Engineer: The target is a cystatin domain-containing protein from Percomorphaceae.

Target sequence: MMGLKTLLLVSLLAVLSDRSVAGSHRGGRLMPGAPFNISRNDRGLQQVVLTTTYSFNNQSNDAFLFRPSAIRRAQRQIVKGIRYIVDLEISRTVCRKRDHDNILSKCDFQPEGRLHQTFQCHFEVWLIPWQQETKILVFLCGP

Starting binder: SQEEFEAKMMGLFAGMRLLELLLKDIEENPENYSGEFVELARDTRDRHLSVFNNADPAAPDYFSAYAEIYGDLLAHPDFKAWMAQ

This is the structural model for those sequences.
Amino acid sequence: MMGLKTLLLVSLLAVLSDRSVAGSHRGGRLMPGAPFNISRNDRGLQQVVLTTTYSFNNQSNDAFLFRPSAIRRAQRQIVKGIRYIVDLEISRTVCRKRDHDNILSKCDFQPEGRLHQTFQCHFEVWLIPWQQETKILVFLCGP
Amino acid sequence: SQEEFEAKMMGLFAGMRLLELLLKDIEENPENYSGEFVELARDTRDRHLSVFNNADPAAPDYFSAYAEIYGDLLAHPDFKAWMAQ
């Protein structure tokens, strides 16, 4: 198992020992540093979506917890840090916000009916990994 | 490729974090480090940040510039001793 210092050094050395020629690719990734589409299963994306879901529930006055029901679009951009640009649907669950034993990922969605509610959300999140900071830049949800 | 660019940028973020850890240890334990090594560590950070903040990451020599910046630090006995802690 590598410690933190060793992992950081190995990652740096991979850059220092590598020589690259800048290039462009047509059809999706045309410029270094531009936003590009990422898989819905991307590990970094999943962490960002959890962070924004937690923020949504913390600000909500609803009796029930919400959780992501769909990721419609996700992009990543490397710009003095890592920026995630995410469009997702977040839907009300059967889990009550005041219940202390909730595991959000296990909360079933409300069935169709008067308690069913989905919000369309747009989030932009900026990670600053060398300072271990996460900043929510944009957080917009509507019905 | 964008994947290669991203991996290299993550390596530079790792370098920034490594320097932050080193400089924090220098600040907390100044008696463990010579003035010469402290100046080298600070110079390495300043040069990294200068390139990171001012250079075009699409330029062909962008990543290779960091090899020059880090060379003396990574070879220094006090750096190697700090890594071994």

Analyst: Every structure and binding outcome here is a prediction from a modeled interface, not a measurement.

Engineer: Suppose the first mutant introduces E6I and P60E into the binder. What happens to binding?

Analyst: Predicted binding stays put. In helix 1, E6 forms a salt bridge with target R76 and lies against F36 and I78; isoleucine holds none of these. Loop residue E60 only grazes target A22. The binder shifts, and a new bridge from its E3 to target R43 may compensate. The starting design remains the running best.

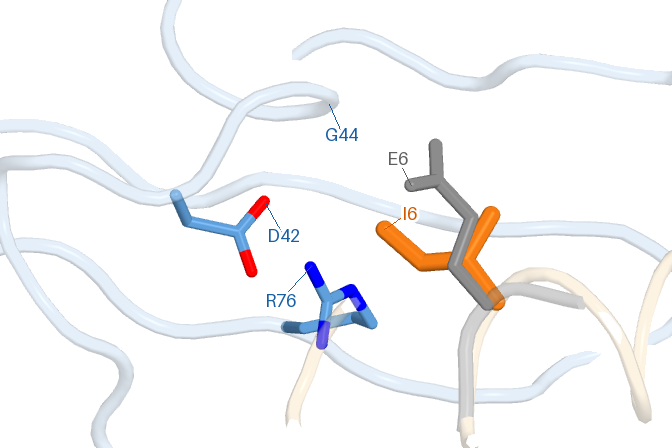
E6I near target D42, G44 and R76, with the old binder laid onto the new pose, the old side chain gray, the new one orange and target residues blue. Each close-up shows one of several predicted models, with close polar atoms joined by dashes; a bond that most other predictions lack is treated as absent in the text.

Engineer: Is Y70I favourable or unfavourable for binding?

Analyst: Neither; it looks neutral in the prediction. Y70, in helix 3, rests against target L12 and L16, which the shorter isoleucine hardly reaches. That hydrophobic contact seems dispensable, but the change is not kept.

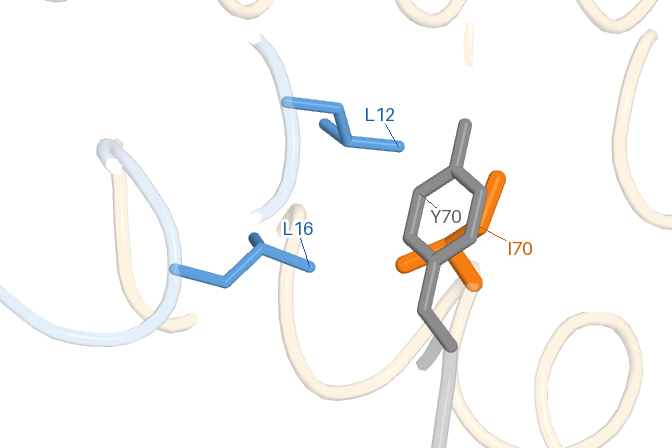
Y70I with target L12 and L16.

Engineer: S1G with D72E would impair recognition of the target. True?

Analyst: Not true; predicted recognition stays steady. S1, at the binder's tip, only brushes target H25, and glycine loses that. Position 72 in helix 3 has no lasting contact with either acid. Neither change is adopted.

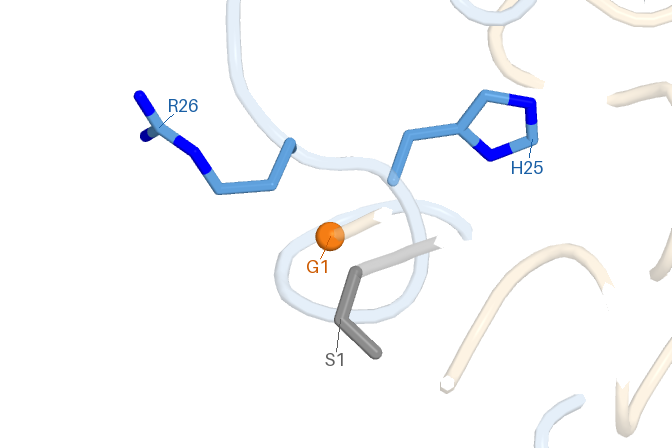
S1G with target H25 and R26.

Engineer: Is the S1Y, M9Y, M83Y mutant affinity-enhancing, affinity-reducing or neutral?

Analyst: Affinity-reducing, by prediction, so it is dropped. Beforehand, M9 in helix 1 meets target I78, M83 in helix 4 meets K5 and L9, and S1 contributes little. The mutant has no reliable placement. Rigid rings may fit poorly where flexible methionines sit, though no single change can be blamed.

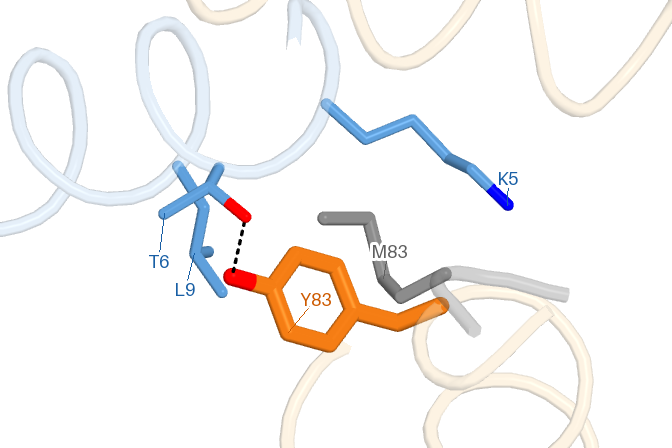
M83Y with target K5, T6 and L9.

Engineer: Would the binder bind better or worse after N53E, F63S and L74M?

Analyst: Neither; modeled binding is similar. E53 in helix 2 turns a faint contact with target K80 into a salt bridge. In helix 3, S63 replaces the ring's contact with target V15 by a hydrogen bond to its backbone, and M74 settles against L13 and L16. Binder K8 loses its close fit with V15 and D18, perhaps offsetting these gains. The running best stands.

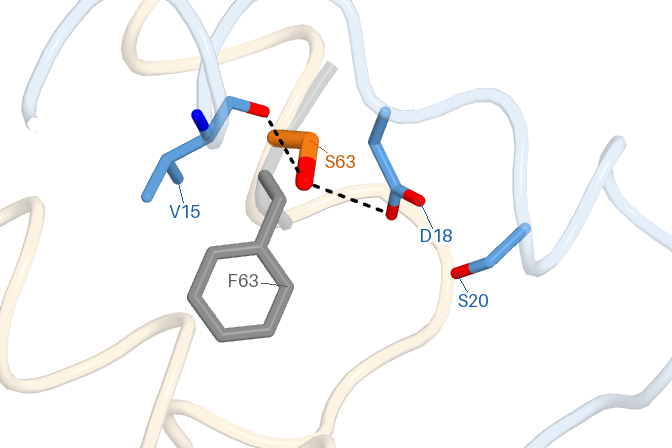
F63S with target V15, D18 and S20.

Engineer: Would the E20D mutant outcompete the running best?

Analyst: Plausibly not; they are predicted to be evenly matched. E20 in helix 1 skims target W130 and Q131, and the shorter aspartate skims only W130. The charge is conserved and little contact is at stake. E20 stays.

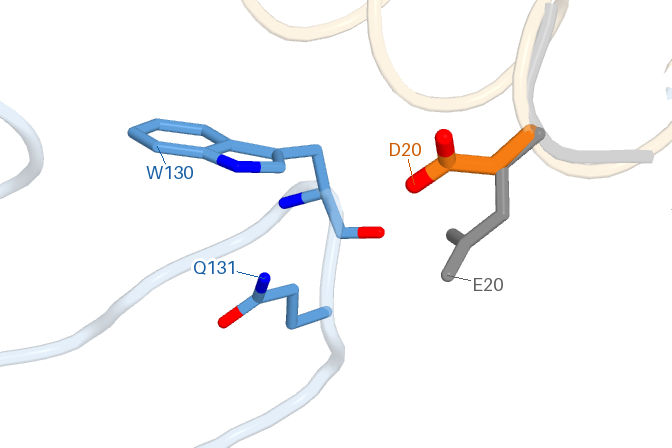
E20D with target W130 and Q131.

Engineer: What happens to binding with K8E, M10R and Y70M?

Analyst: Predicted binding falls sharply, and the mutant is discarded. In helix 1, K8 pairs with target D18 and hydrogen-bonds to S20, while M10 touches I82; Y70 covers L12 and L16. No dependable pose emerges afterward. An acid facing D18 and a charge beside hydrophobic I82 are both plausible causes.

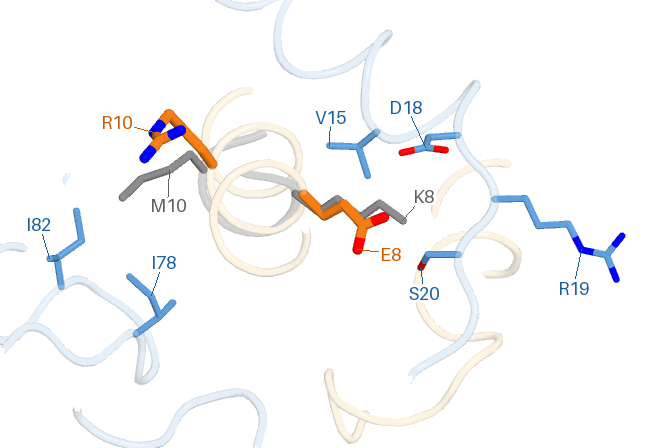
K8E and M10R, laid onto the earlier design's pose, with target V15, D18, S20 and I82.

Engineer: Is G11T favourable or unfavourable?

Analyst: Strongly unfavourable in the prediction. G11 lies in helix 1, just touching the target's helix at S11, L12 and V15. With threonine, the binder cannot be placed with confidence. Glycine probably lets the helices approach closely, leaving no room for a branched side chain, so it stays.

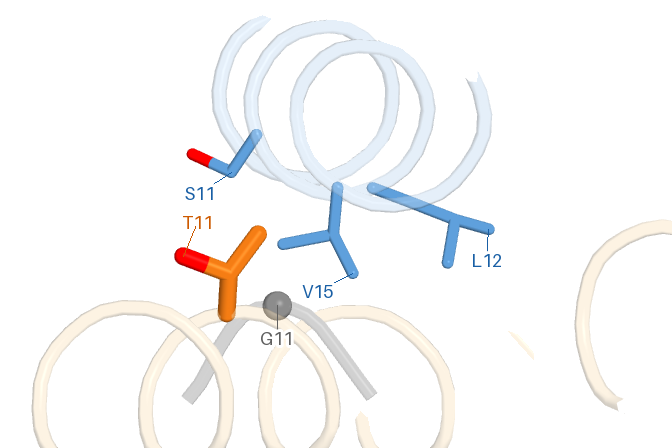
G11T with target S11, L12 and V15.

Engineer: L18Y, L21I and Y70M together would impair recognition. True?

Analyst: True; predicted recognition is badly impaired, and they are set aside. In helix 1, L18 nestles against target K5, L8 and L9, and L21 against L4. The mutant's position is uncertain. Tyrosine may crowd the target helix, but L21I or the change at Y70, over target L12 and L16, could also contribute.

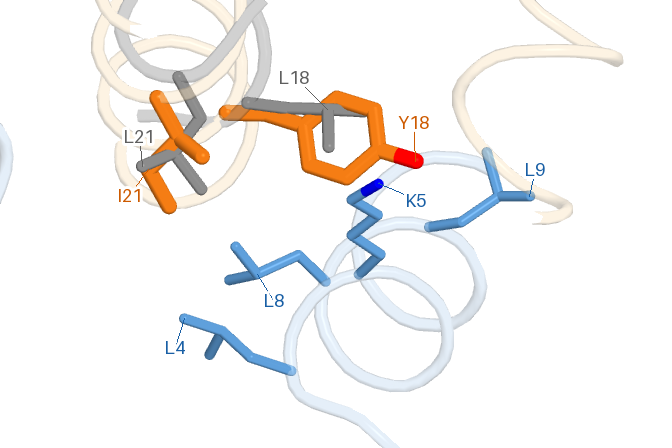
L18Y and L21I with target L4, K5, L8 and L9.

Engineer: How would you classify F5Y with A55G and A65K?

Analyst: As affinity-enhancing in the prediction, making it the running best. Y5 in helix 1 keeps the ring's contacts with target P32 and I78, adds G33, and hydrogen-bonds to the I78 backbone. Position 55, in a loop, and 65, in helix 3, have no regular contact before or after. The added hydroxyl is the likeliest explanation, though it is not tested alone.

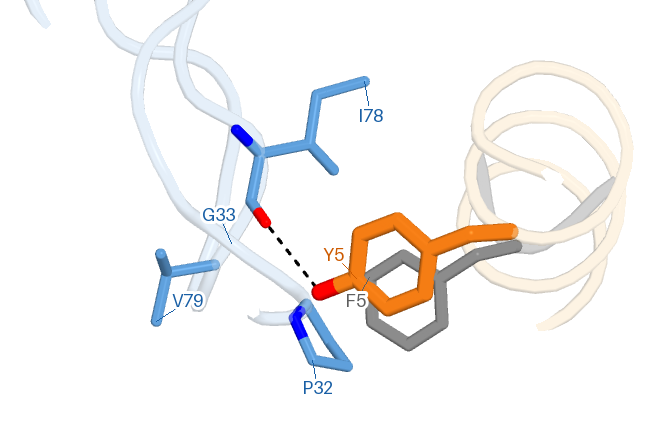
F5Y with target P32, G33, I78 and V79.

Engineer: Better or worse after Q85E?

Analyst: Neither; it is expected to bind similarly. The binder's last residue only grazes target K5 as either glutamine or glutamate, so the added charge finds no firm partner. Q85 stays.

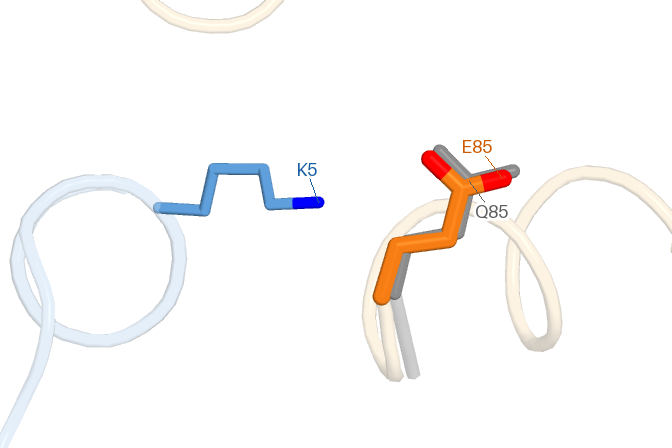
Q85E with target K5.

Engineer: Would a mutant with L18A and S50K outcompete the running best?

Analyst: Yes, the prediction says it would, and both changes carry forward. A18 keeps target L8 but gives up leucine's contacts with K5 and L9. Position 50 in helix 2 has no persistent contact either way. The contacts do not explain the gain. A smaller residue at 18 may ease crowding, consistent with the L18Y mutant, but S50K could matter too.

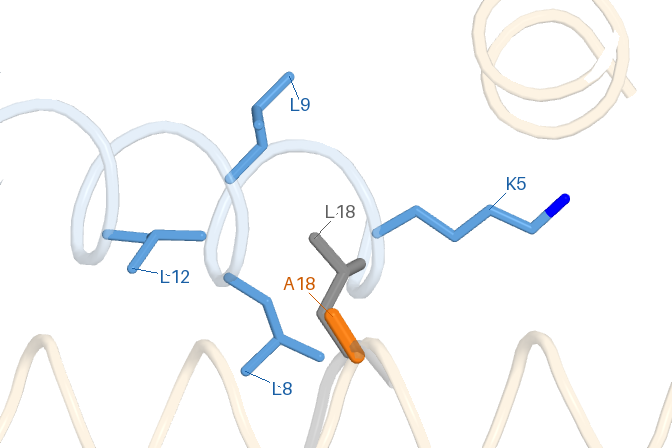
L18A with target K5, L8, L9 and L12.

Engineer: What does W82F do to binding?

Analyst: Predicted binding holds level. Either ring in helix 4 lies against target K5, and the backbone hydrogen bond to that residue persists, so the larger ring seems unnecessary. The running best keeps W82.

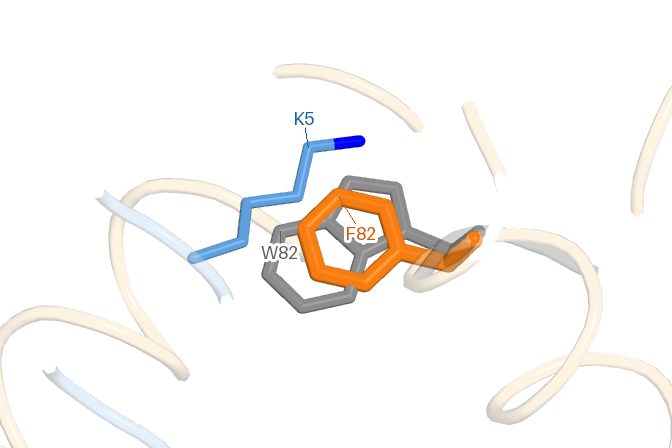
W82F with target K5.

Engineer: Are Y5K and F79L together favourable or unfavourable?

Analyst: Very unfavourable, as modeled, and neither is kept. Y5 fits against target P32, G33 and I78, while F79 in helix 4 touches L9. The mutant finds no convincing pose. Lysine probably cannot replace a flat ring on that largely nonpolar patch, although F79L may share responsibility.

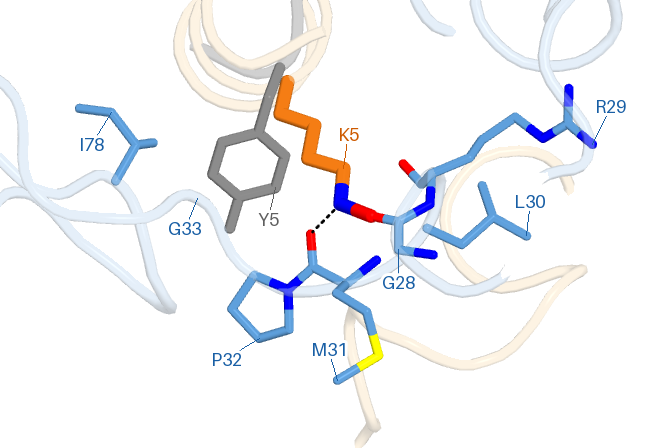
Y5K with target P32, G33 and I78.

Engineer: F52M would impair recognition. True?

Analyst: Not true; predicted recognition improves, and this becomes the running best. M52 in helix 2 touches target K80 and W130, just as phenylalanine does. Elsewhere, binder R17 gains a hydrogen bond to the W130 backbone, and K8 engages target V15 and D18, while binder F63 leaves V15. The flexible side chain may let helix 1 seat better.

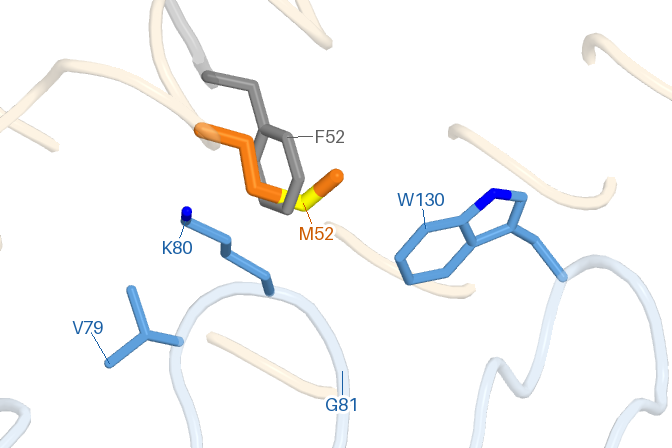
F52M with target V79, K80, G81 and W130.

Engineer: Is F79W affinity-enhancing, affinity-reducing or neutral?

Analyst: Neutral, by prediction. The larger ring only brushes target L9, where phenylalanine sits firmly, and binder R17 loses its bond to the W130 backbone. Neither loss appears decisive. F79 stays.

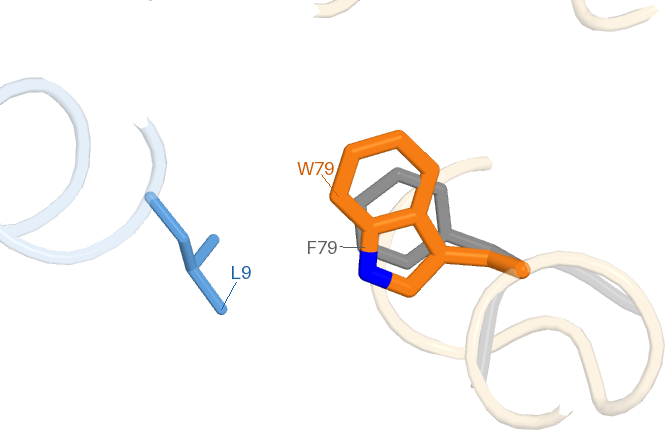
F79W with target L9.

Engineer: Better or worse after E4Y, A14E and M52F?

Analyst: Much worse, the prediction suggests, so the running best stands. In helix 1, Y4 trades a faint contact with target G23 for others at D18, V21 and A22. E14 hydrogen-bonds to target S11 but brings a charge beside L8. F52 still meets K80 and W130, yet the binder's K8 salt bridge and R17 bond to the W130 backbone disappear. Undoing F52M probably contributes, and the charge at 14 may add to the cost.

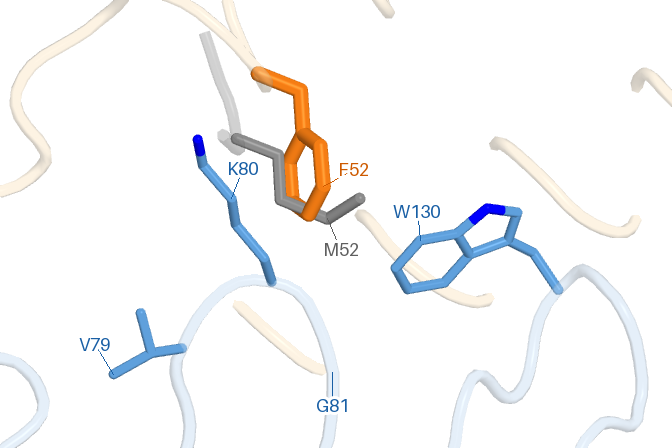
M52F with target V79, K80, G81 and W130.

Engineer: Would a K8I, R17E mutant outcompete the running best?

Analyst: No, it is predicted to lose by a wide margin and is not kept. I8 touches target V15, V21 and R26 but cannot form lysine's salt bridge with D18. E17, also in helix 1, still lies against target L8 and W130 but loses arginine's hydrogen bonds to Q132 and the W130 backbone. The new nonpolar contacts apparently cannot replace those polar links; each change's share is unknown.

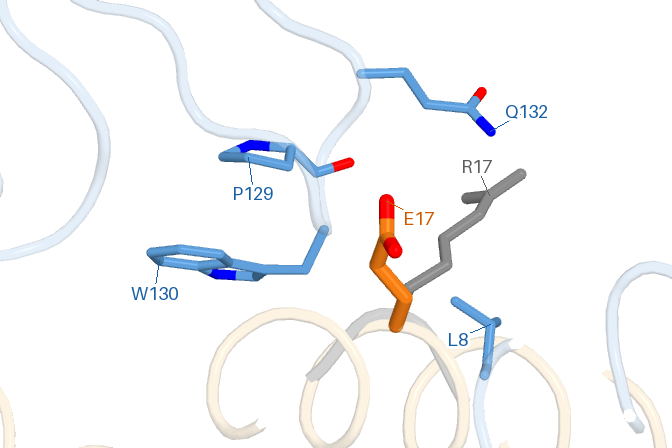
R17E with target L8, P129, W130 and Q132.

Engineer: What happens to binding with M9F and E20R?

Analyst: Predicted binding drops steeply, so both are rejected. F9 keeps target I78 but loses methionine's contact with V79. R20 touches Q131, whereas E20 now rests against W130. Binder R17 also loses its bond to the W130 backbone. As with M9Y, a ring at 9 may fit badly, or the charge reversal may disturb neighbouring R17.

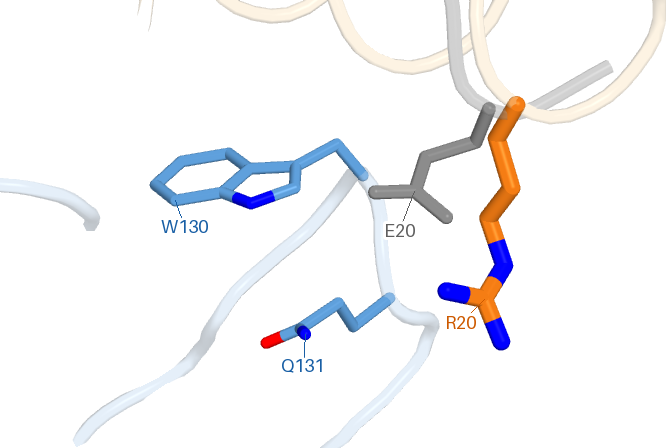
E20R with target W130 and Q131.

Engineer: Which design comes out best overall?

Analyst: The one carrying F5Y, L18A, S50K, F52M, A55G and A65K. It is predicted to bind far better than the start, with a confidently modeled interface.

Final binder: SQEEYEAKMMGLFAGMRALELLLKDIEENPENYSGEFVELARDTRDRHLKVMNNGDPAAPDYFSKYAEIYGDLLAHPDFKAWMAQ

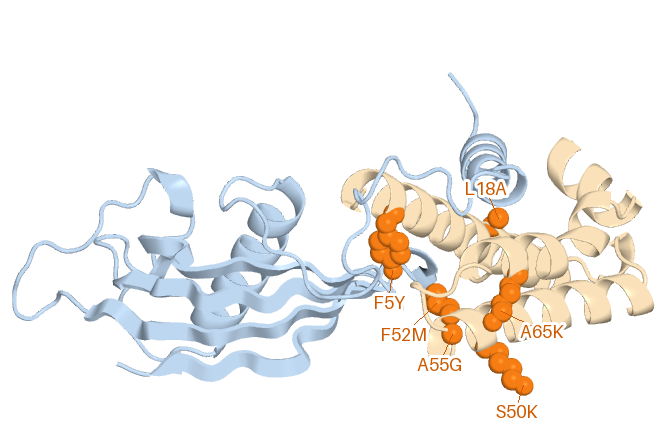
The whole final complex, with the target pale blue, the binder pale orange and side chains that differ from the start as orange spheres.

Engineer: What does this target want from a binder?

Analyst: The predictions favor a largely hydrophobic helix 1 with small residues facing the target's helix: glycine at 11 and, less certainly, alanine at 14 and 18. They favor tyrosine at 5 against target P32 and the I78 backbone, methionines at 9 and 10 against I78, and flexible methionine at 52 beside target K80 and W130. Binder F13 and M16 also cover W130, though neither is varied. For polar links, they favor lysine at 8 near target D18 and arginine at 17 near W130 and Q132.

Binder positions 70, 82 and 85 tolerate some substitution, and extra contacts alone do not ensure a predicted gain. The clearest thing to avoid is a branched side chain at 11. On evidence from combined changes, the predictions also disfavor rings at 9 and 18, charges at 5, 10 and 14, and reversed charges at 8, 17 and 20.